# Fitting a helical minibinder to a blue copper protein

The starting design is a 77-residue minibinder that sets three helices against a largely loop-built face of a blue (type 1) copper domain-containing protein from Alphaproteobacteria. All structures and mutation effects here come from computer prediction, not measurement.

Target: MTLNFTRRHTLMSAAAALLLLAGRADAHDMTAMQTAQAAAAPVVANAVKIDNFSFQPAAIVVKPGTTVTWTNADDIPHTVTEADRTFKSPPLDTDDKWSHTFTEPGEYHYFCSLHSKMVGTVIVKP

Starting binder: DEEIDEFTRRQYQRYRARYREWRRRNRPSPEEEAEFRYRFRFELLRRLYREFGPRGLVLYYYYLFLPAYLRWLRRRQ

Predicted starting complex, target first:
């Protein structure tokens, strides 16, 4: 099943045949679709701006060995803290920068430890 | 604390709109921008205390802002 961001009433297109139906759609599909719709597609970048209580881009892709730099553009301090604490910035005041070099492939989910709903991802692909 | 974080985010969104409008109209110096920023931080701490009591002051912003605020005050003397 192919979903477009603008096609709200394509619910399993009929026919399918194959079919994942009872209660299928509402919670499970909405969670997956809402997560995909809310998350920005990863971009190739080595810089992340912290602005308006968000990491921009929210997801980036880099090669092993890349140094990524965060800059805080907000007038409130923020941090860059990886979910398993493999890296953690100090509090970054306005205009502060912090960098981390990613050597191992993987997905690194991070957040602001001061504002836990601010989340981001670095994807390291060979 | 989710409640404090969400309140802070809402206060910051309102501040951002006012700051962008003020900056566009006034073309401030870096010192004027810093003053505008620290006035917001001080006001935010007051609003957090009013809304959440001492917990609002302690958890996120009082300790992060106090050293910068004291440095700012000393410079104004």
């Amino acid at each position: 099943m192919t979903l477009n961001f603008t096609r709200r009433h394509t619910l399993m297109s009929a026919a399918a045949a194959l079919l994942l139906l009872a209660g299928r759609a509402d919670a499970h599909d909405m969670t997956a679709m809402q997560t995909a719709q809310a998350a920005a597609a990863p971009v190739v970048a080595n810089a992340v701006k912290i602005d308006n209580f968000s990491f921009q881009p929210a997801a980036i892709v880099v090669k092993p060995g890349t140094t990524v730099t965060w800059t805080n553009a907000d007038d409130i301090p923020h941090t860059v803290t990886e979910a398993d604490r493999t890296f953690k910035s100090p509090p970054l005041d306005t205009d502060d920068k912090w960098s981390h070099t990613f050597t191992e492939p993987g997905e690194y989910h991070y957040f602001c430890s001061l504002h836990s709903k601010m989340v981001g991802t670095v994807i390291v692909k060979p | 604390d989710e409640e404090i974080d969400e309140f802070t985010r809402r206060q910051y969104q309102r501040y951002r709109a006012r700051y962008r409008e003020w900056r566009r109209r006034n073309r401030p110096s870096p010192e004027e921008e810093a003053e505008f920023r620290y006035r917001f931080r001080f006001e935010l701490l007051r609003r957090l205390y009013r809304e959440f009591g001492p917990r609002g002051l302690v958890l996120y912003y009082y300790y992060l802002f106090l050293p910068a605020y004291l440095r700012w005050l000393r410079r104004r003397q």

Target residues are always marked as such, and all others belong to the binder. On helix 1, Y12 lies across target F53 and D74 through I76, Y15 hydrogen-bonds to target D75, and R16 pairs with target D51 and D74. Helix 2 offers R37 and R41 to target D75 and D93, and F40 to target I76. Helix 3 covers target I76, P77, P91, L114 and H115.

Each variant is built from, and compared with, the baseline: the best design so far.

## Helix 1, from target D75 to K117

Problem: How would Y15F change the binder's engagement with the target?

Solution: It weakens predicted engagement, so the baseline stays. Y15 rests against target D75 and hydrogen-bonds to it, whereas the variant cannot be placed reliably. Phenylalanine lacks only the hydroxyl, which suggests that the bond to the aspartate matters.

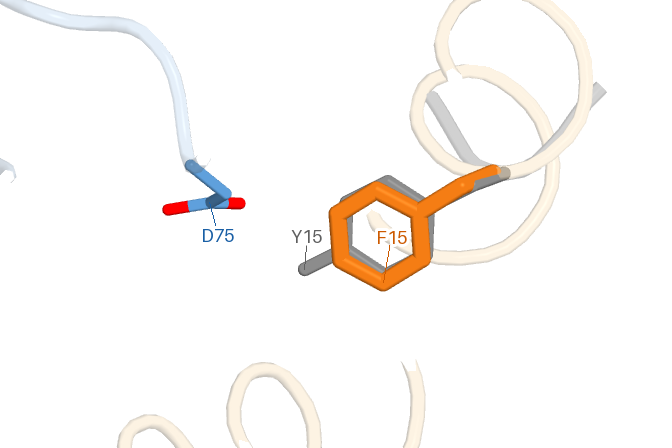
Y15F beside target D75, overlaid on the earlier pose, with the old side chain gray, the new one orange and target residues blue. Only one of the repeated predictions is pictured each time, with dashes for its possible hydrogen bonds; the text counts only contacts that most of the models share.

Problem: Is predicted binding worse or better with T8V/R10E?

Solution: Neither; it is about the same, and the pair is set aside. T8 only grazes target F53 and I76, while the more hydrophobic valine settles against that phenylalanine. Position 10 has no consistent partner with either charge.

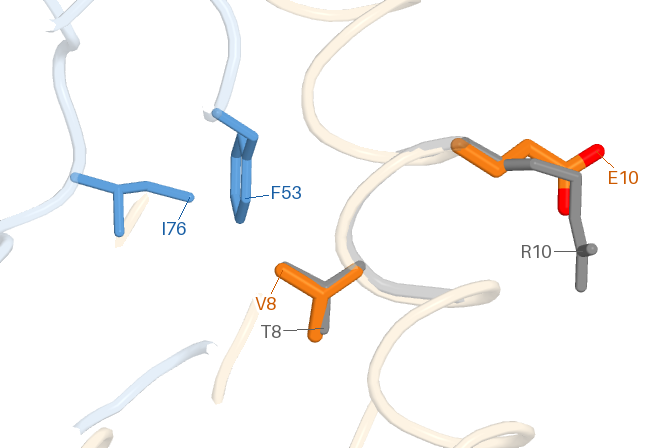
T8V/R10E with target F53 and I76.

Problem: Suppose someone swapped in Y12M. Would that be an upgrade for binding?

Solution: No, a predicted downgrade, and Y12 stays. The tyrosine spans target F53, D74, D75 and I76, hydrogen-bonding to target D74 and the backbone of target D75. Methionine has neither a flat ring nor a hydroxyl, probably why the modelled complex becomes uncertain.

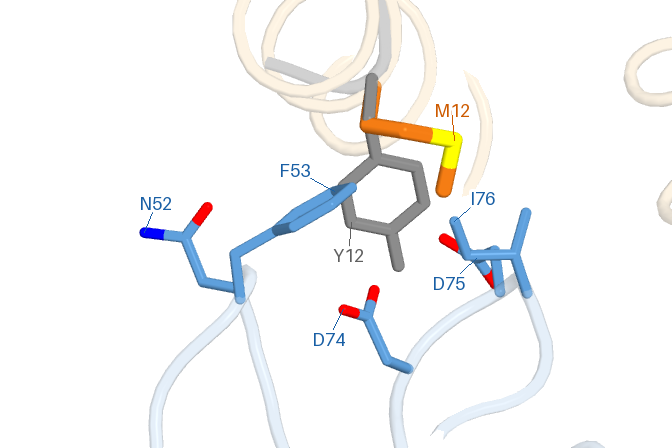
Y12M among target N52, F53, D74, D75 and I76.

Problem: What would D5F do to engagement?

Solution: It leaves predicted engagement roughly unchanged and is not kept. D5 skims target L114, H115 and S116, while F5 nestles against target F53, H115, K117 and M118. But the binder moves, breaking the salt bridges from E2 to target K117 and from R16 to target D74. Gains and losses may cancel.

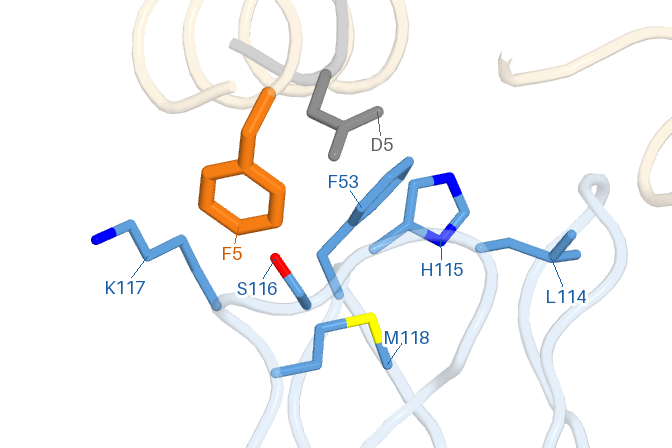
D5F with target F53 and L114 through M118.

Problem: Is binding worse or better with D5H/T8Y?

Solution: Worse, by prediction, so both are dropped. The original residues only brush the target, around its L114 and F53 respectively, and the variant finds no dependable docking position. Two added rings could crowd this edge, though position 5 accepts phenylalanine and neither mutation is tested alone.

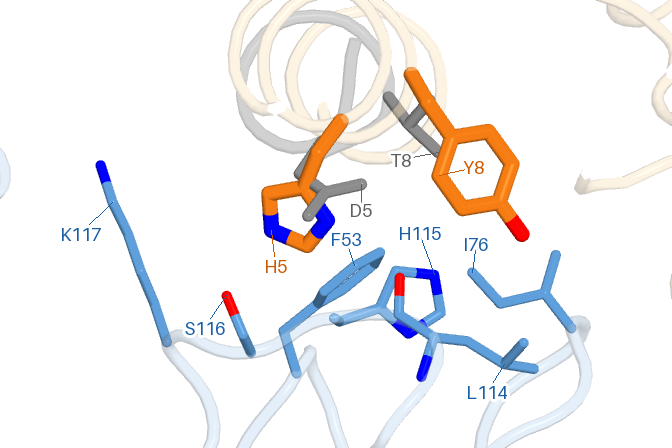
D5H/T8Y near target F53, I76 and L114 through K117.

## Around target D75 and I76

Problem: Would swapping in F40W, on helix 2, be an upgrade?

Solution: Yes, a large predicted upgrade, and it becomes the baseline. F40 presses against target I76, yet the bigger tryptophan makes only glancing contact with target D75 and I76. The binder also resettles, parting Y12 from target I76 and breaking the salt bridges from R16 to target D74 and from R37 to target D75. These contacts do not explain the gain.

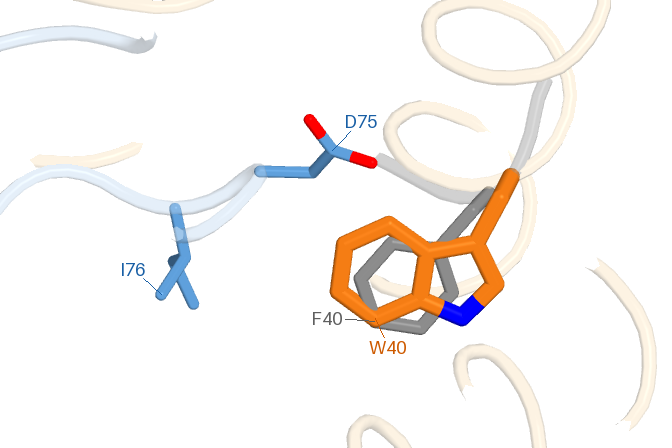
F40W beside target D75 and I76.

Problem: How would Y15F/W40E change engagement?

Solution: It sharply weakens predicted engagement, and the baseline holds. No trustworthy complex emerges. Y15F again removes the hydrogen bond to target D75, while W40E puts a negative charge where the ring sat near that aspartate and target I76. Both plausibly hurt, but their shares are unknown.

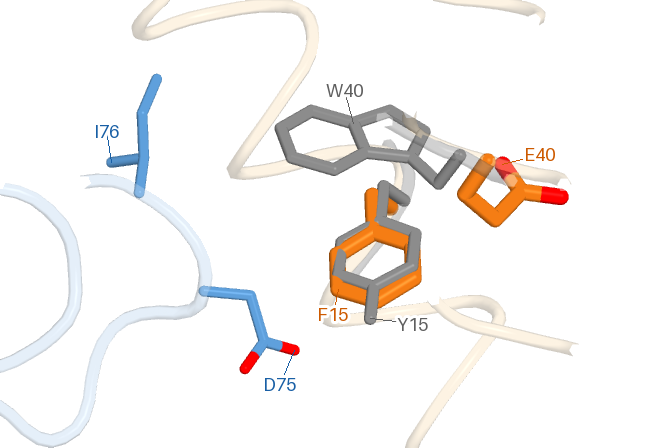
Y15F/W40E overlaid on the earlier pose, with target D75 and I76.

Problem: Is binding worse or better with W40Y?

Solution: Much worse, as modelled, so W40 stays. Its light touch on target D75 and I76 gives way to an uncertain docking. With phenylalanine also well behind, an aromatic ring alone seems insufficient. Tryptophan's size or shape may help seat the helices.

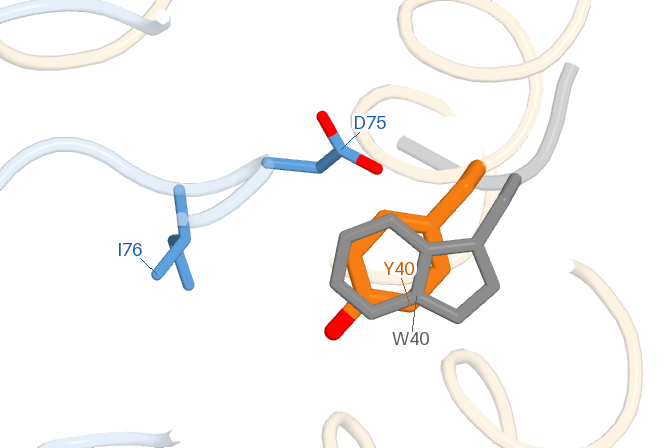
W40Y next to target D75 and I76.

Problem: Suppose someone swapped in R16F/R37E. Would binding benefit?

Solution: No, this is a steep predicted downgrade and is discarded. In the baseline, R16 on helix 1 forms a salt bridge with target D51 and hydrogen-bonds to target N52, while R37 on helix 2 leans on target D75. The variant has no convincing placement. Removing positive charge and adding negative charge probably suits this acidic surface poorly, though either mutation could dominate.

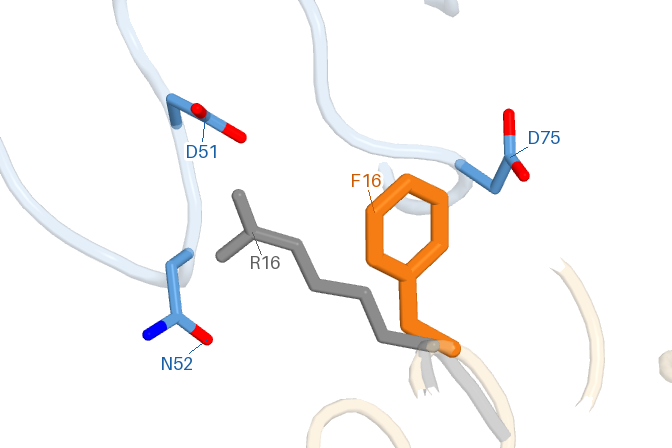
R16F overlaid on the earlier pose, with target D51, N52 and D75.

Problem: How would R41K/Y61Q, on helices 2 and 3, change engagement?

Solution: Predicted engagement is about unchanged, so the baseline stands. Lysine keeps R41's salt bridge to target D93 and hydrogen bond to target T94, but loses the bond to the backbone of target D75. Glutamine gives up Y61's contacts with target I76 and H115. As the binder adjusts, R37 gains salt bridges to target D75 and D95, perhaps offsetting the looser helix 3.

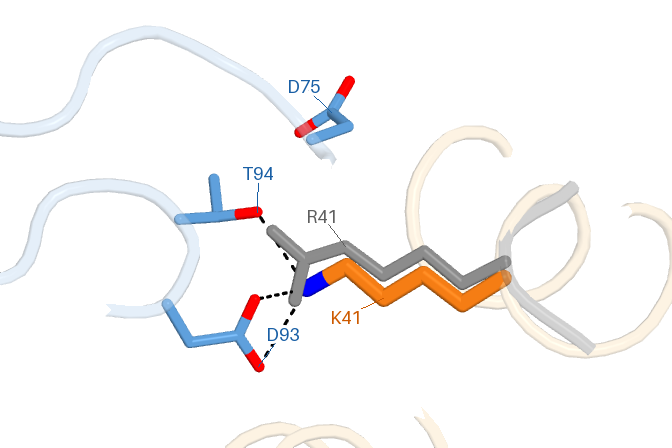
R41K with target D75, D93 and T94.

Problem: Is binding worse or better with Y15V/R37K?

Solution: Far worse in the prediction, and neither is kept. K37 still lies against target D75, as the arginine does, but the short V15 loses both contact and hydrogen bond there. The binder repositions, and R41 lets go of target T94. The earlier Y15F result makes position 15 the likelier cause, without clearing R37K.

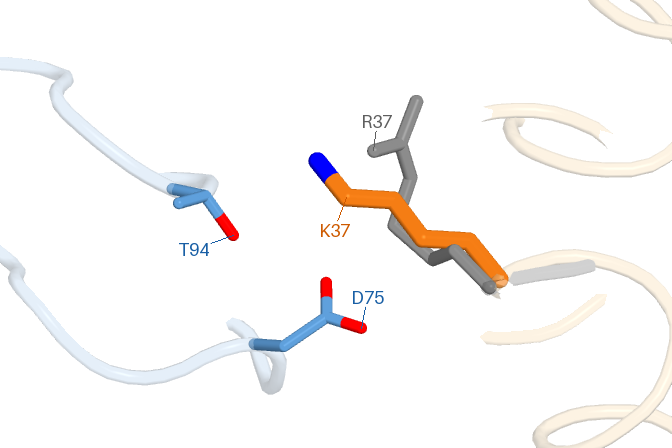
R37K beside target D75 and T94.

## Helix 3 and the interface margins

Problem: Would swapping in Y60I/A68F, both on helix 3, be an upgrade?

Solution: Yes, a predicted upgrade, and both join the baseline. I60 keeps the tyrosine's contact with target L114. Where A68 scarcely reaches target D93, F68 spreads over target P77, P91 and D93, and proline rings make good partners for aromatics. In the adjusted complex, L64 reaches target L114, Y38 hydrogen-bonds to target D93, and R37 regains its salt bridge to target D75. F68 is a tempting explanation, but it is not tested alone.

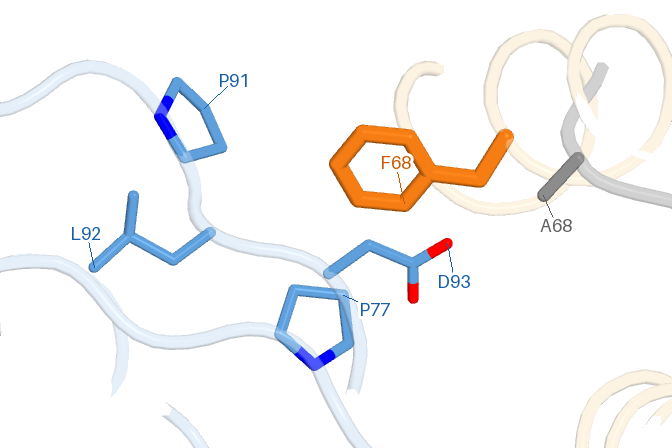
A68F with target P77, P91, L92 and D93.

Problem: How would R20E, on helix 1, change engagement?

Solution: It weakens predicted engagement, so R20 stays. Neither residue contacts the target consistently, yet the binder shifts: Y38 leaves target D93 and I60 leaves target L114, while T8 meets target F53. Repulsion from the acidic surface is possible, but no direct contact explains the result.

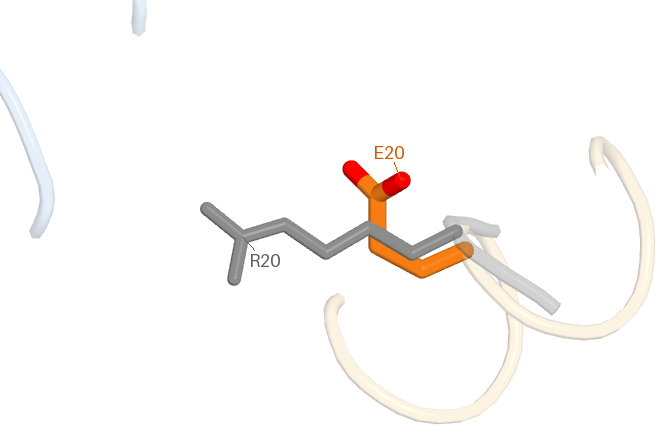
R20E, with no target residue close enough to draw.

Problem: Is binding worse or better with Y38H/Y49F, both on helix 2?

Solution: Much worse, by prediction, and the pair is dropped. The shorter histidine loses Y38's hydrogen bond to target D93, while position 49 has no lasting partner either way. Helix 3 changes its footing, with Y62 meeting target P91 and L114 as I60 and Y61 lose their contacts. This variant cannot separate the two mutations' effects.

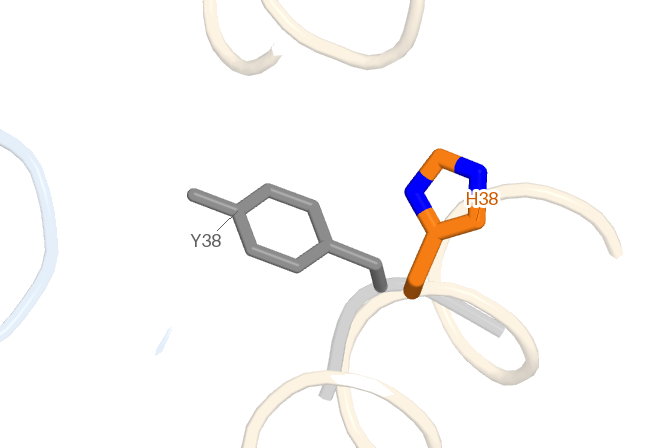
Y38H, with no target residue near enough to show.

Problem: Suppose someone swapped in A17E/P30A, on helices 1 and 2. Would that be an upgrade?

Solution: No, a predicted downgrade, leaving the baseline in place. Neither position holds on to the target before or after. Even so, the binder slides, separating R41 from target T94, I60 from target L114 and Y61 from target I76. Added negative charge or a changed backbone without the proline might be responsible, but the contacts leave this open.

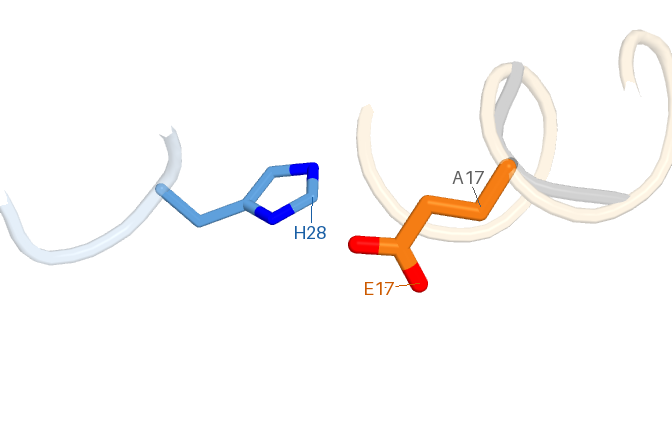
A17E with target H28.

Problem: How would Y38H/L57K, on helices 2 and 3, change engagement?

Solution: It strengthens predicted engagement, and both are carried forward. H38 again forfeits the bond to target D93. L57 has no regular partner, but lysine's long, amine-tipped chain hydrogen-bonds to the backbone of target L114. Y12 returns to target I76 as Y61 and F65 leave it, and I60 leaves target L114. The new bond may drive the gain, though L57K is not isolated. Since Y38H appears in both a gain and a loss, its effect seems to depend on context.

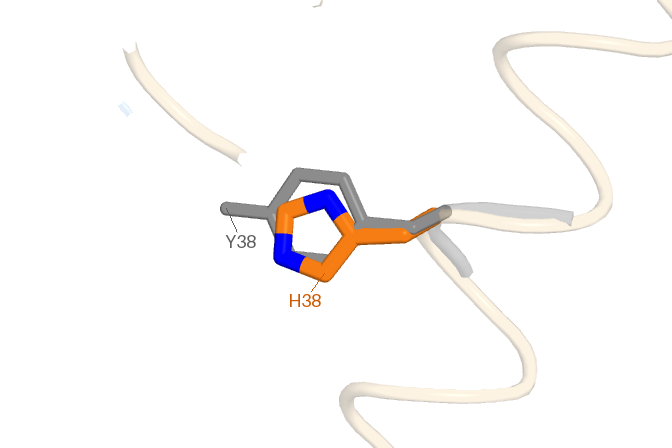
Y38H, with no target residue within drawing range.

## The assembled interface

The best design carries Y38H/F40W/L57K/Y60I/A68F. It is predicted to bind far better than the start, with a confidently modelled interface.

Final binder: DEEIDEFTRRQYQRYRARYREWRRRNRPSPEEEAEFRHRWRFELLRRLYREFGPRGKVLIYYYLFLPFYLRWLRRRQ

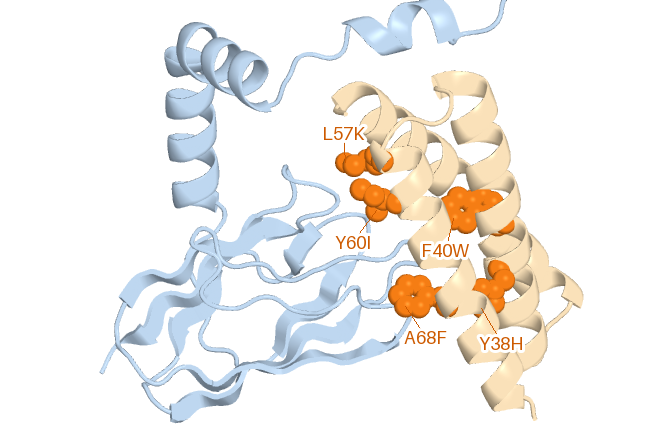
The whole final complex, with the target pale blue, the binder pale orange and side chains changed from the start as orange spheres.

## What this target wants

The predictions favor aromatics around target D74 to I76. Positions 12 and 15 do best with tyrosine, which offers both a ring and a hydrogen bond. Position 40 prefers tryptophan, which rests against target I76 in the final design.

They also favor positive side chains facing the aspartates. R16 pairs with target D51, R37 lies over target D75 and T94, and R41 pairs with target D93, a role lysine can also fill. R71, never varied, reaches target D93 and D96 in the final model.

On helix 3, the favored design covers the patch around target P77 and P91 with hydrophobic L64, F65 and F68, and offers K57 as a donor to the backbone of target L114. Support for F68 and K57 comes only from paired mutations.

The predictions argue against replacing Y12, Y15 or W40, and suggest caution with new glutamates: variants carrying one at 17, 20, 37 or 40 all fare worse, although only R20E is tested alone. Extra hydrophobic contact from positions 5 and 8 brings no clear predicted benefit.